Interviewer: Which surface of the target does this binder cover?

Designer: A mostly helical face of the RNA polymerase-binding transcription factor DksA, where exposed tryptophan and leucine side chains lie among arginines and glutamates. The binder is a nanobody. All structures and binding outcomes here are computational estimates, and none has been measured.

Interviewer: I number each chain sequentially, without an antibody scheme. The target is: MTEQELLAQPDAAYMDEAQQDFFRDLLLRQRQELQARIEGEFGELRDLERPSDEADLASREEQRQWQLRLLEREKKLLDKIDEALERLARGDYGWCQETGEPIGLRRLLLRPTATLCIEAKERQEKRERHVRHN

The starting nanobody is: QVQLQESGGGLVQPGGSLRLSCIASGRTSEIYDMGWFRQVPGKERTFVSGIIKLFEDEYYVNSVKGRFTISRDRAKNTVYLQMNSLKPEDTAVYYCAAQDPKSFDIYWGQGTQVTVSS

Here is the predicted structure of the unmutated complex.
Amino acid sequence: MTEQELLAQPDAAYMDEAQQDFFRDLLLRQRQELQARIEGEFGELRDLERPSDEADLASREEQRQWQLRLLEREKKLLDKIDEALERLARGDYGWCQETGEPIGLRRLLLRPTATLCIEAKERQEKRERHVRHN
Amino acid sequence: QVQLQESGGGLVQPGGSLRLSCIASGRTSEIYDMGWFRQVPGKERTFVSGIIKLFEDEYYVNSVKGRFTISRDRAKNTVYLQMNSLKPEDTAVYYCAAQDPKSFDIYWGQGTQVTVSS
């Protein structure tokens, strides 16, 4: 099923078996791609730690800083993909964890790992800023 | 291969806002990971924020979370850094950075000065 076919379906078909299969295939493909990126980035990080030409030490440190931050974020994203696949297996995928309302196909196409609808996500971000900035 | 042009720096009072822009041009710039670094005189350049191509996921150092927002306009090959609630410690030269996902080489813009002072 294509993305256009997915978005043309009636609201009553929300998260039927075909739609769940669509997002499962999407998440599995993205998981594989992300895992390959993480593996390459680990290789580069190991290479940056080995003795080499000392002339570019500042450039190596900048690259190391970025690679560490990127790798950390991508590993968290990989965990979120696995959690989304688990929600598919349970039958919970696509429904807002806070309100129970549909997250929506368009939002899930942009953010397949989303667990909250937009309204609930905005409330969560407001609470997090309040707690962090007290 | 990729060329980066920053703009939007300047002088601002504490609590103020600035929006930095970075236009990318050259070979296949849309496949690069994009981010922002900053440098205080006499110190090394340090990471500020990045955006992952996958899901356009944004990430930040803790000192700027909630105040800075990175975004990307792929049609214009432009990355933005919206900086709100600026503090004197945010004073630095800000550099746009692009990283080749194959070679891991980093390409830098020229830098744009941000000064937060009353």

We compare each variant with the parent, meaning the best design so far, and mutations always refer to the binder. Does F55G+Y59S damage the interface?

Designer: Yes, predicted binding suffers badly. Both positions are in CDR2, where Phe55 rests on the target's Gln30, Leu77, Ile81 and Pro112. Tyr59 hydrogen-bonds to the target's Trp66 and lies against Arg69, Leu70 and Arg73. The variant has no reliable placement, plausibly because losing both rings removes so much buried surface.

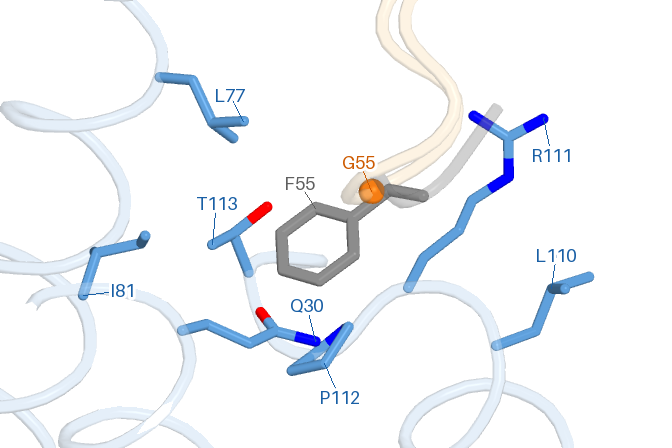
F55G near the target's Gln30, Leu77, Ile81 and Pro112, with the old side chain gray, the new one orange and target residues blue. Throughout, dashed lines are the polar contacts of just the one model drawn; the text follows the consensus of the predictions, so the two can differ.

Interviewer: With G35L+Y59L+S103N, would the complex be more or less stable?

Designer: Much less stable, in the prediction. Gly35 in CDR1 only grazes the target's Trp66, and Ser103 in CDR3 grazes its Gln63. Leu35 might crowd the tryptophan, while Leu59 cannot make tyrosine's hydrogen bond, but there is no trustworthy pose to check.

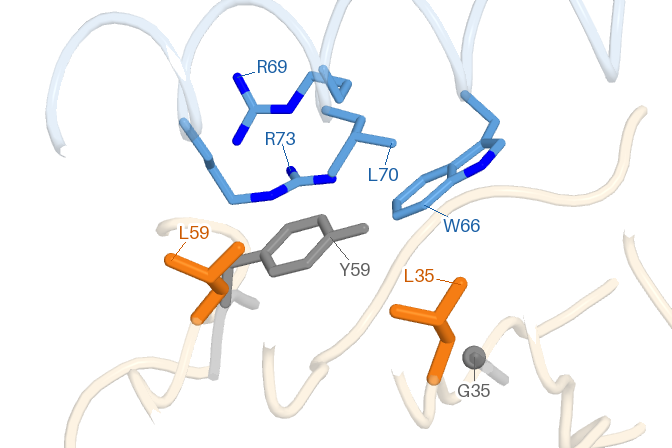
Y59L and G35L beside the target's Trp66, Arg69, Leu70 and Arg73.

Interviewer: Is complex formation favoured or disfavoured by L54A+A97D?

Designer: It is predicted to be strongly disfavoured. CDR2's Leu54 touches the target's Gln30, Leu34 and Leu77, and CDR3's Ala97 sits against its Trp66. The variant's placement is uncertain. Burying a charge beside that ring could be costly, and alanine at 54 offers less surface.

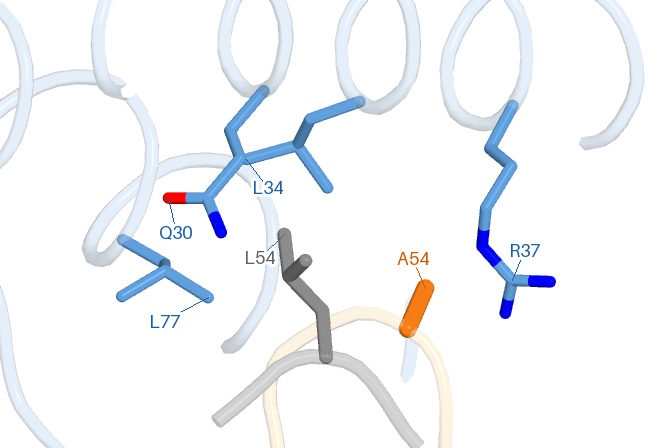
L54A laid onto the parent's pose, near the target's Gln30, Leu34 and Leu77.

Interviewer: Is F55L+Y59E expected to increase affinity?

Designer: No, a large decrease is expected, and no convincing complex emerges. Leucine keeps position 55 hydrophobic but loses the flat ring. Glutamate at 59 might seem suited to the target's Arg69 and Arg73, yet it would replace tyrosine's broad contact with them and Leu70.

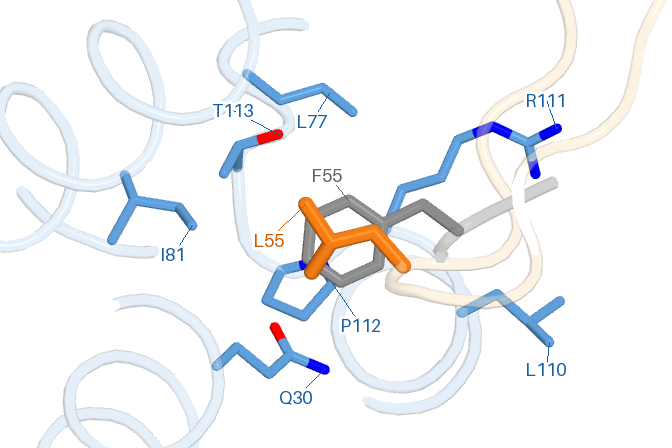
F55L beside the target's Gln30, Leu77, Ile81 and Pro112.

Interviewer: Does P101Y+I106P in CDR3 harm the interface?

Designer: Yes, modelled binding suffers severely. The parent's Pro101 just brushes the target's Arg37, while Ile106 rests on its Gln63 and Trp66. Moving a proline changes where the backbone can bend, so the loop may be reshaped, though the model gives no dependable pose.

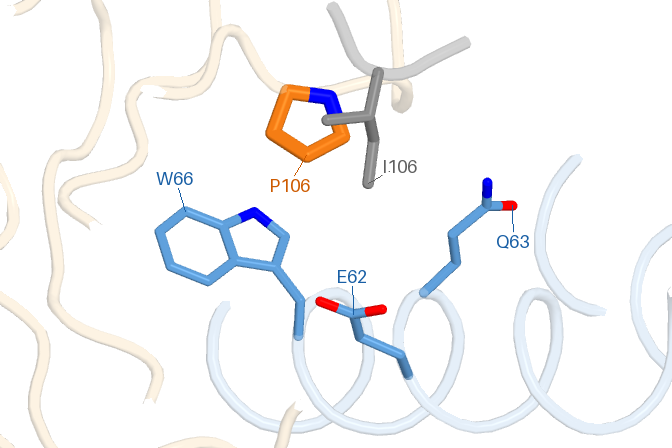
I106P near the target's Glu62, Gln63 and Trp66.

Interviewer: Would D33S+I52Y make the complex more or less stable?

Designer: Far less stable, as computed. CDR1's Asp33 forms a salt bridge with the target's Arg37, whereas Ser33 hydrogen-bonds to Trp66. In CDR2, Tyr52 touches the target's Leu70 and Arg73, as isoleucine does. The binder's Tyr32 and Gln99 gain contacts, but its Phe47 and Tyr59 lose their packing and hydrogen bond, respectively, with Trp66. These exchanges don't clearly explain so large a drop.

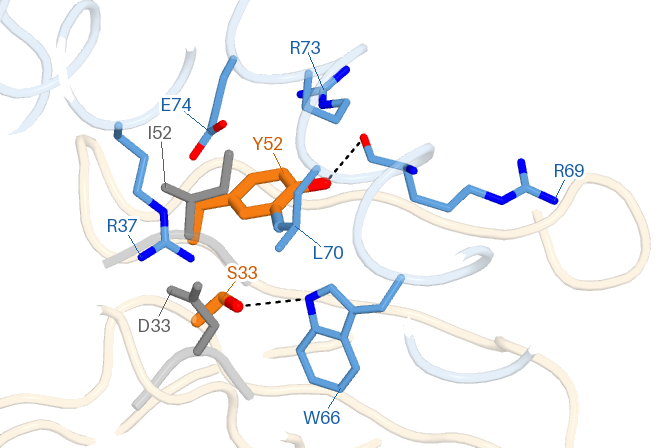
I52Y and D33S among the target's Arg37, Trp66, Leu70 and Arg73.

Interviewer: Does I52F+L54P favour complex formation?

Designer: It is predicted to disfavour it heavily, leaving the binder's position unresolved. Like tyrosine, phenylalanine may be too bulky where Ile52 meets the target's Leu70 and Arg73. Proline at 54 could also distort CDR2.

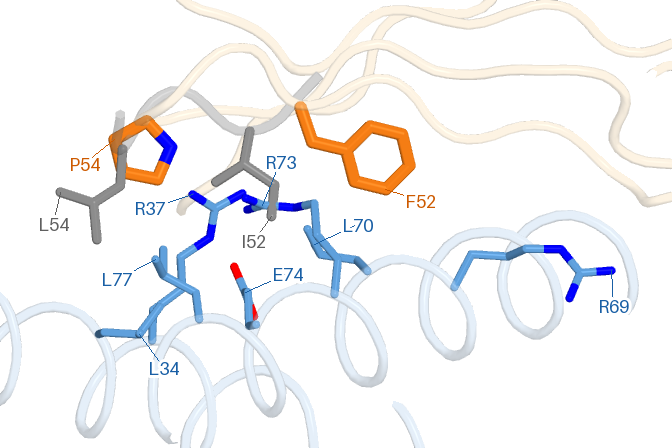
I52F and L54P near the target's Leu34, Leu70, Arg73 and Leu77.

Interviewer: Should we expect higher affinity from L54K+Y59A+I106F?

Designer: No, much lower affinity is expected. The variant puts a charge by the target's Leu34 and Leu77, removes the ring at 59, and adds bulk beside the target's Trp66. Without a credible pose, I cannot apportion the loss.

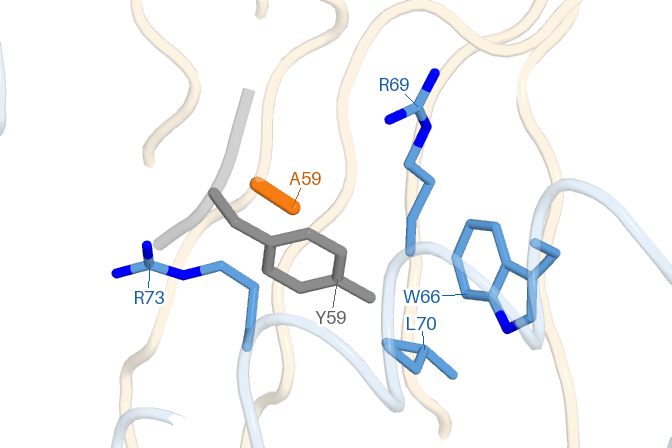
Y59A beside the target's Trp66, Arg69, Leu70 and Arg73.

Interviewer: Does L54Q+E56D+E58P, all in CDR2, damage the interface?

Designer: No, it is predicted to benefit binding, and this variant becomes the parent. Gln54 gives up leucine's packing and lightly touches the target's Glu33 and Arg37. Position 56 goes from skimming the target's Arg111 to a hydrogen bond with it involving the backbone. Pro58 grazes Arg73, as glutamate does, and also Arg111.

Nearby, the binder's Ile52 gains contact with Glu74, Tyr59 packs against Trp66, and Phe55 trades Ile81 for Leu34. Proline may steady the loop, but no mutation can take sole credit.

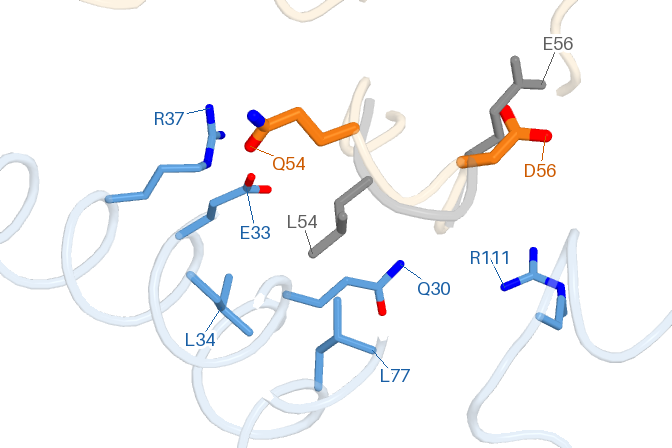
L54Q and E56D near the target's Glu33, Leu34, Arg37 and Arg111.

Interviewer: On this parent, is the complex more or less stable with Y59F+F104V+I106V?

Designer: The prediction is much less stable, with no settled pose. CDR3's Phe104 lies across the target's Glu41, Glu44 and Gln67, with a backbone hydrogen bond to Gln63. Ile106 covers Glu62, Gln63 and Trp66. Valines probably fill both sites less well, and Phe59 lacks the hydroxyl for bonding to Trp66.

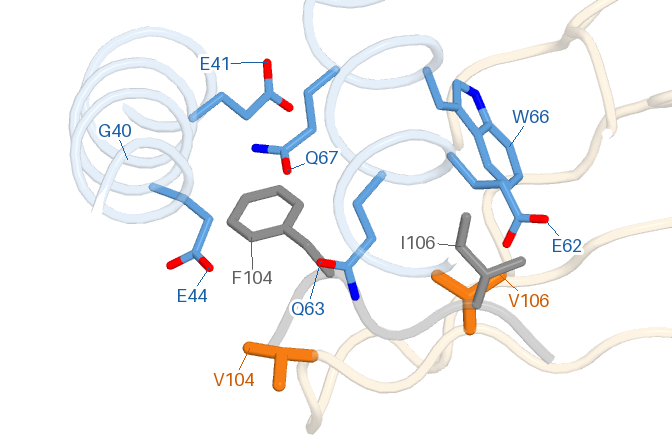
F104V and I106V laid onto the parent's pose, by the target's Glu41, Glu44, Gln63 and Trp66.

Interviewer: Is association favoured or disfavoured by P58D+F104D?

Designer: Strongly disfavoured, according to the model, which cannot place it reliably. Asp104 would exchange a ring for a negative charge beside the target's Glu41 and Glu44, inviting repulsion. Asp58 could suit the nearby arginines, but gives up proline's rigidity.

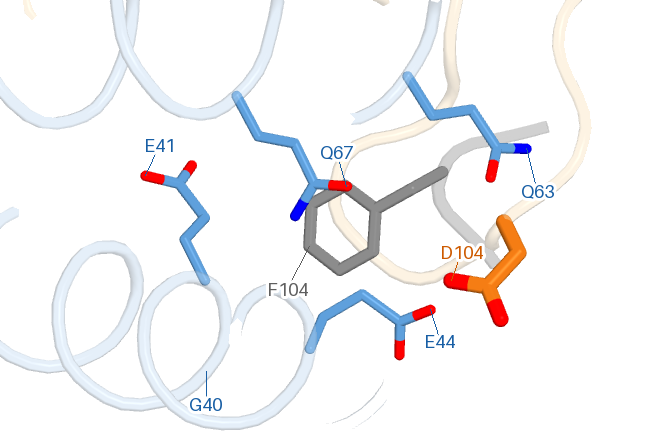
F104D laid onto the parent's pose, near the target's Glu41, Glu44 and Gln67.

Interviewer: Is D33M+Y59V+S103G expected to raise affinity?

Designer: No, a steep fall is expected. Met33 exchanges the Arg37 salt bridge for contact with the target's Trp66 and Leu70. Val59 keeps only Arg73 among tyrosine's partners, and Gly103 loses serine's faint touch on Glu44. The binder's Tyr32 gains contacts, while Ile52, Phe104 and Ile106 shed some. The shrunken footprint at 59 is a plausible contributor.

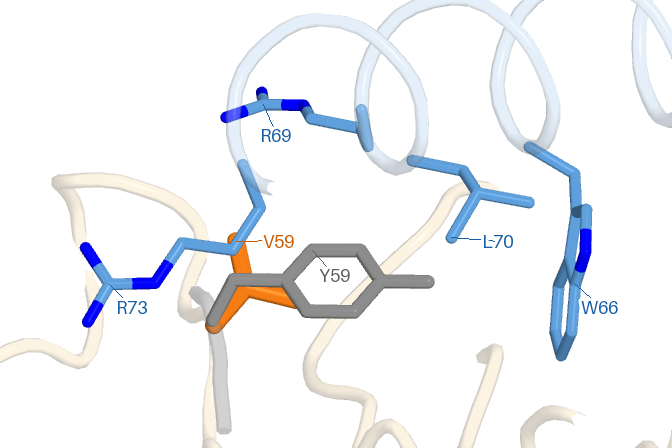
Y59V beside the target's Trp66, Arg69, Leu70 and Arg73.

Interviewer: Is D57P+Y59F harmful to the interface?

Designer: Yes, binding is predicted to suffer greatly, and the docking is uncertain. Proline removes the salt bridge from CDR2's Asp57 to the target's Arg73 and, next to Pro58, may overconstrain the loop. Phe59 again lacks the hydroxyl, so the causes are entangled.

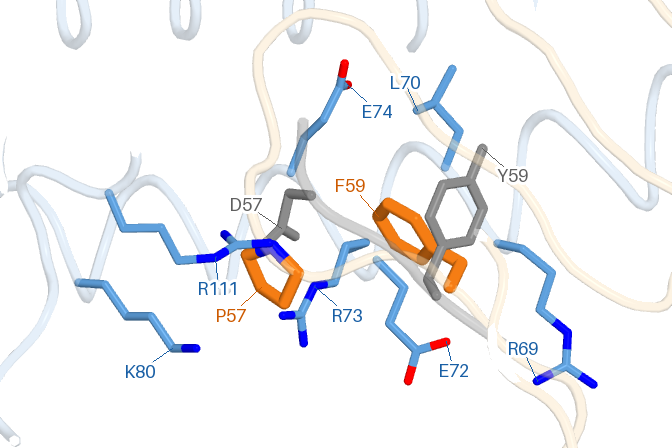
Y59F and D57P laid onto the parent's pose, near the target's Arg69, Leu70 and Arg73.

Interviewer: If Q99M+F104E went into CDR3, would stability rise or fall?

Designer: Computed stability falls sharply, with no clear binding arrangement. Gln99 rests on the target's Trp66, and methionine would lose its hydrogen-bonding amide. Glu104, like aspartate, brings a likely unwelcome charge to the target's Glu41 and Glu44.

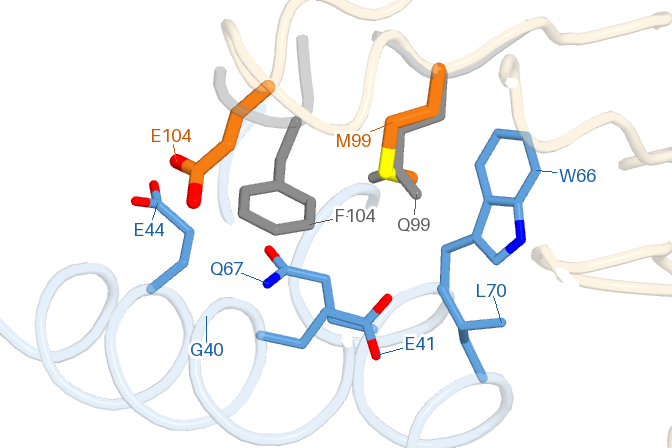
F104E and Q99M laid onto the parent's pose, by the target's Glu41, Glu44 and Trp66.

Interviewer: Is complex formation favoured by F55L+D56S?

Designer: It is predicted to be greatly disfavoured, and the pose is undetermined. Leucine may cover the target's Gln30, Leu34 and Leu77 less well than Phe55 does. Serine could keep a backbone bond to the target's Arg111, but loses aspartate's complementary charge.

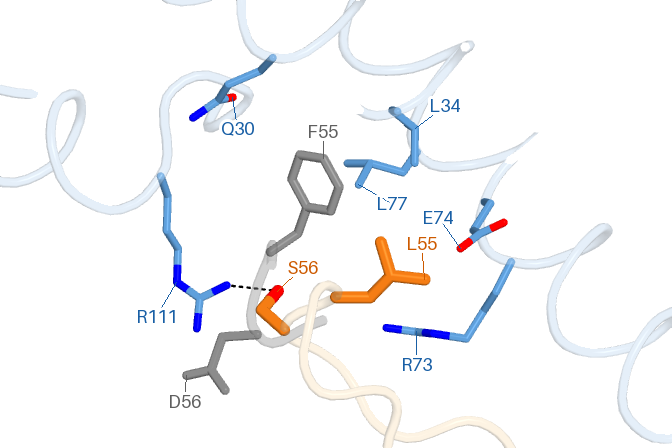
F55L and D56S near the target's Gln30, Leu34, Leu77 and Arg111.

Interviewer: Is D57S+P101K expected to increase affinity?

Designer: Yes, an increase is expected, so both mutations carry forward. Ser57 replaces the salt bridge to the target's Arg73 with a hydrogen bond and also touches Leu77. Pro101 has no consistent contact in the parent, whereas Lys101 makes a backbone hydrogen bond with the target's Arg37, perhaps because the loop is freer.

The binder's Tyr32 now lies against Arg37 and Leu70 and hydrogen-bonds to Glu74, although it does that in the Val59 variant too. Its Asp33 loses the Arg37 salt bridge, Arg45 a backbone bond to Gln65, and Ile52 its contact with Glu74. Apparently neither salt bridge is indispensable.

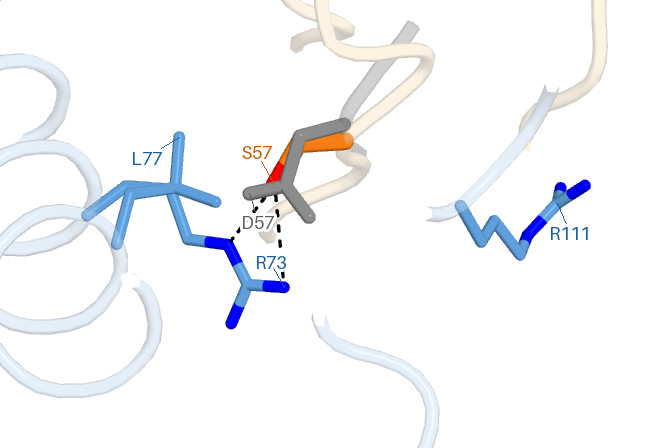
D57S beside the target's Arg73, Leu77 and Arg111.

Interviewer: Does D33F+F55R damage this parent's interface?

Designer: Yes, predicted binding deteriorates badly, with no reliable pose. Asp33 now touches and hydrogen-bonds to the target's Trp66, where phenylalanine may be too large. Arg55 would put a charge against the target's Leu34 and Leu77.

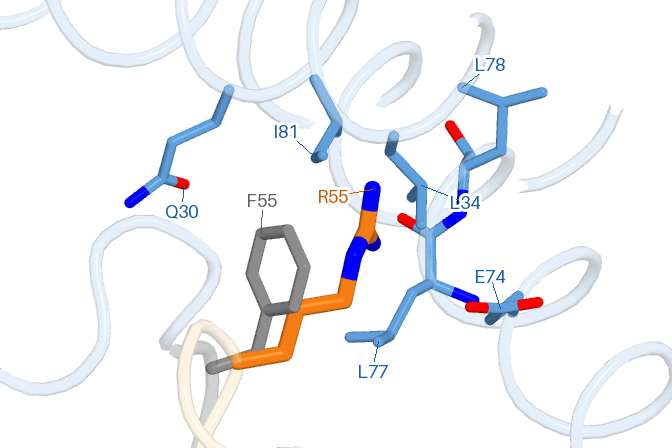
F55R laid onto the parent's pose, near the target's Gln30, Leu34 and Leu77.

Interviewer: With D33V+D100T, would the complex be more or less stable?

Designer: More stable, in the prediction, and both mutations are kept. Val33 gives up aspartate's hydrogen bond and nestles against the target's Trp66 and Leu70. Met33 reaches the same residues, so touching them is no guarantee. CDR3's Thr100 keeps aspartate's backbone bond to the target's Arg37. Removing negative charges near a glutamate-rich face may help.

The binder's Phe37 and Arg45 gain contacts with Gln65, and its Gln99 hydrogen-bonds to Trp66. Meanwhile Tyr59 loses its bond to that tryptophan, and Phe47 no longer touches it.

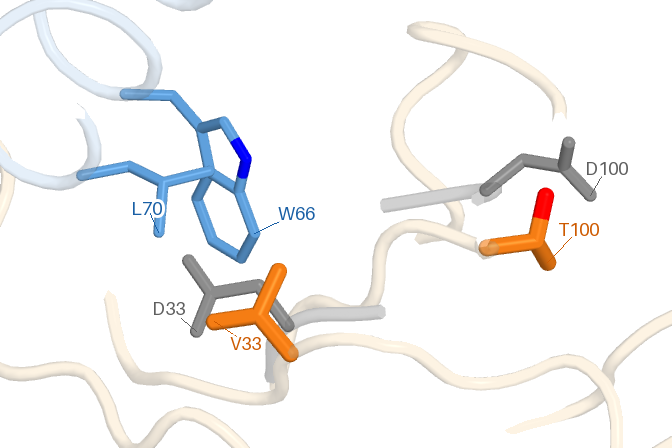
D33V and D100T, shown with the target's Trp66 and Leu70.

Interviewer: Which design is best overall?

Designer: That last variant, combining D33V+L54Q+E56D+D57S+E58P+D100T+P101K. It is predicted to bind far better than the start, with a confidently modelled interface. Its sequence is: QVQLQESGGGLVQPGGSLRLSCIASGRTSEIYVMGWFRQVPGKERTFVSGIIKQFDSPYYVNSVKGRFTISRDRAKNTVYLQMNSLKPEDTAVYYCAAQTKKSFDIYWGQGTQVTVSS

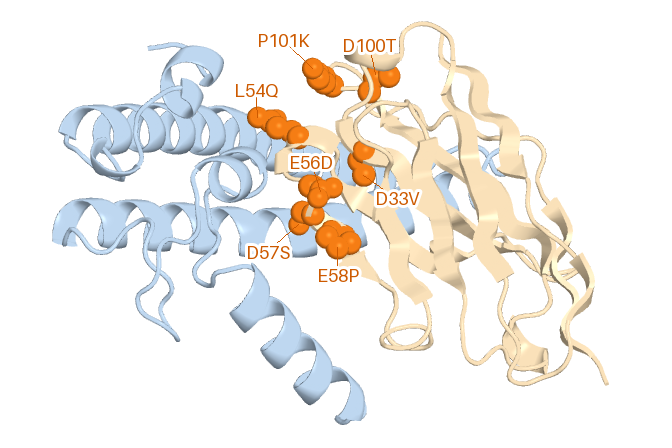
The whole final complex, with the target pale blue, the binder pale orange and side chains that differ from the start as orange spheres.

Interviewer: What does this target want from a binder?

Designer: The predictions favour surrounding the target's Trp66 with compact hydrophobic side chains at binder positions 33, 97 and 106, plus Phe37 and a hydrogen-bonding Gln99. The framework's Arg45 and Trp108 meet the target's Glu62, while Tyr32 and Ile52 cover its Leu70.

They also favour aromatic rings: Phe55 over the target's Leu34 and Leu77, Tyr59 along Arg69, Leu70 and Arg73, and Phe104 across Glu41 and Glu44. Every variant replacing one fares far worse, though always alongside other mutations.

Around these, the predictions favour polar contacts: Gln54 with the target's Glu33, Asp56 in a salt bridge with Arg111, and backbone bonds from Pro58 to Arg73 and from positions 100 and 101 to Arg37, with a small serine at 57. With the same caution about combined mutations, they argue against acids at 97 or 104, rings at 33 or 52, and proline at 54, 57 or 106.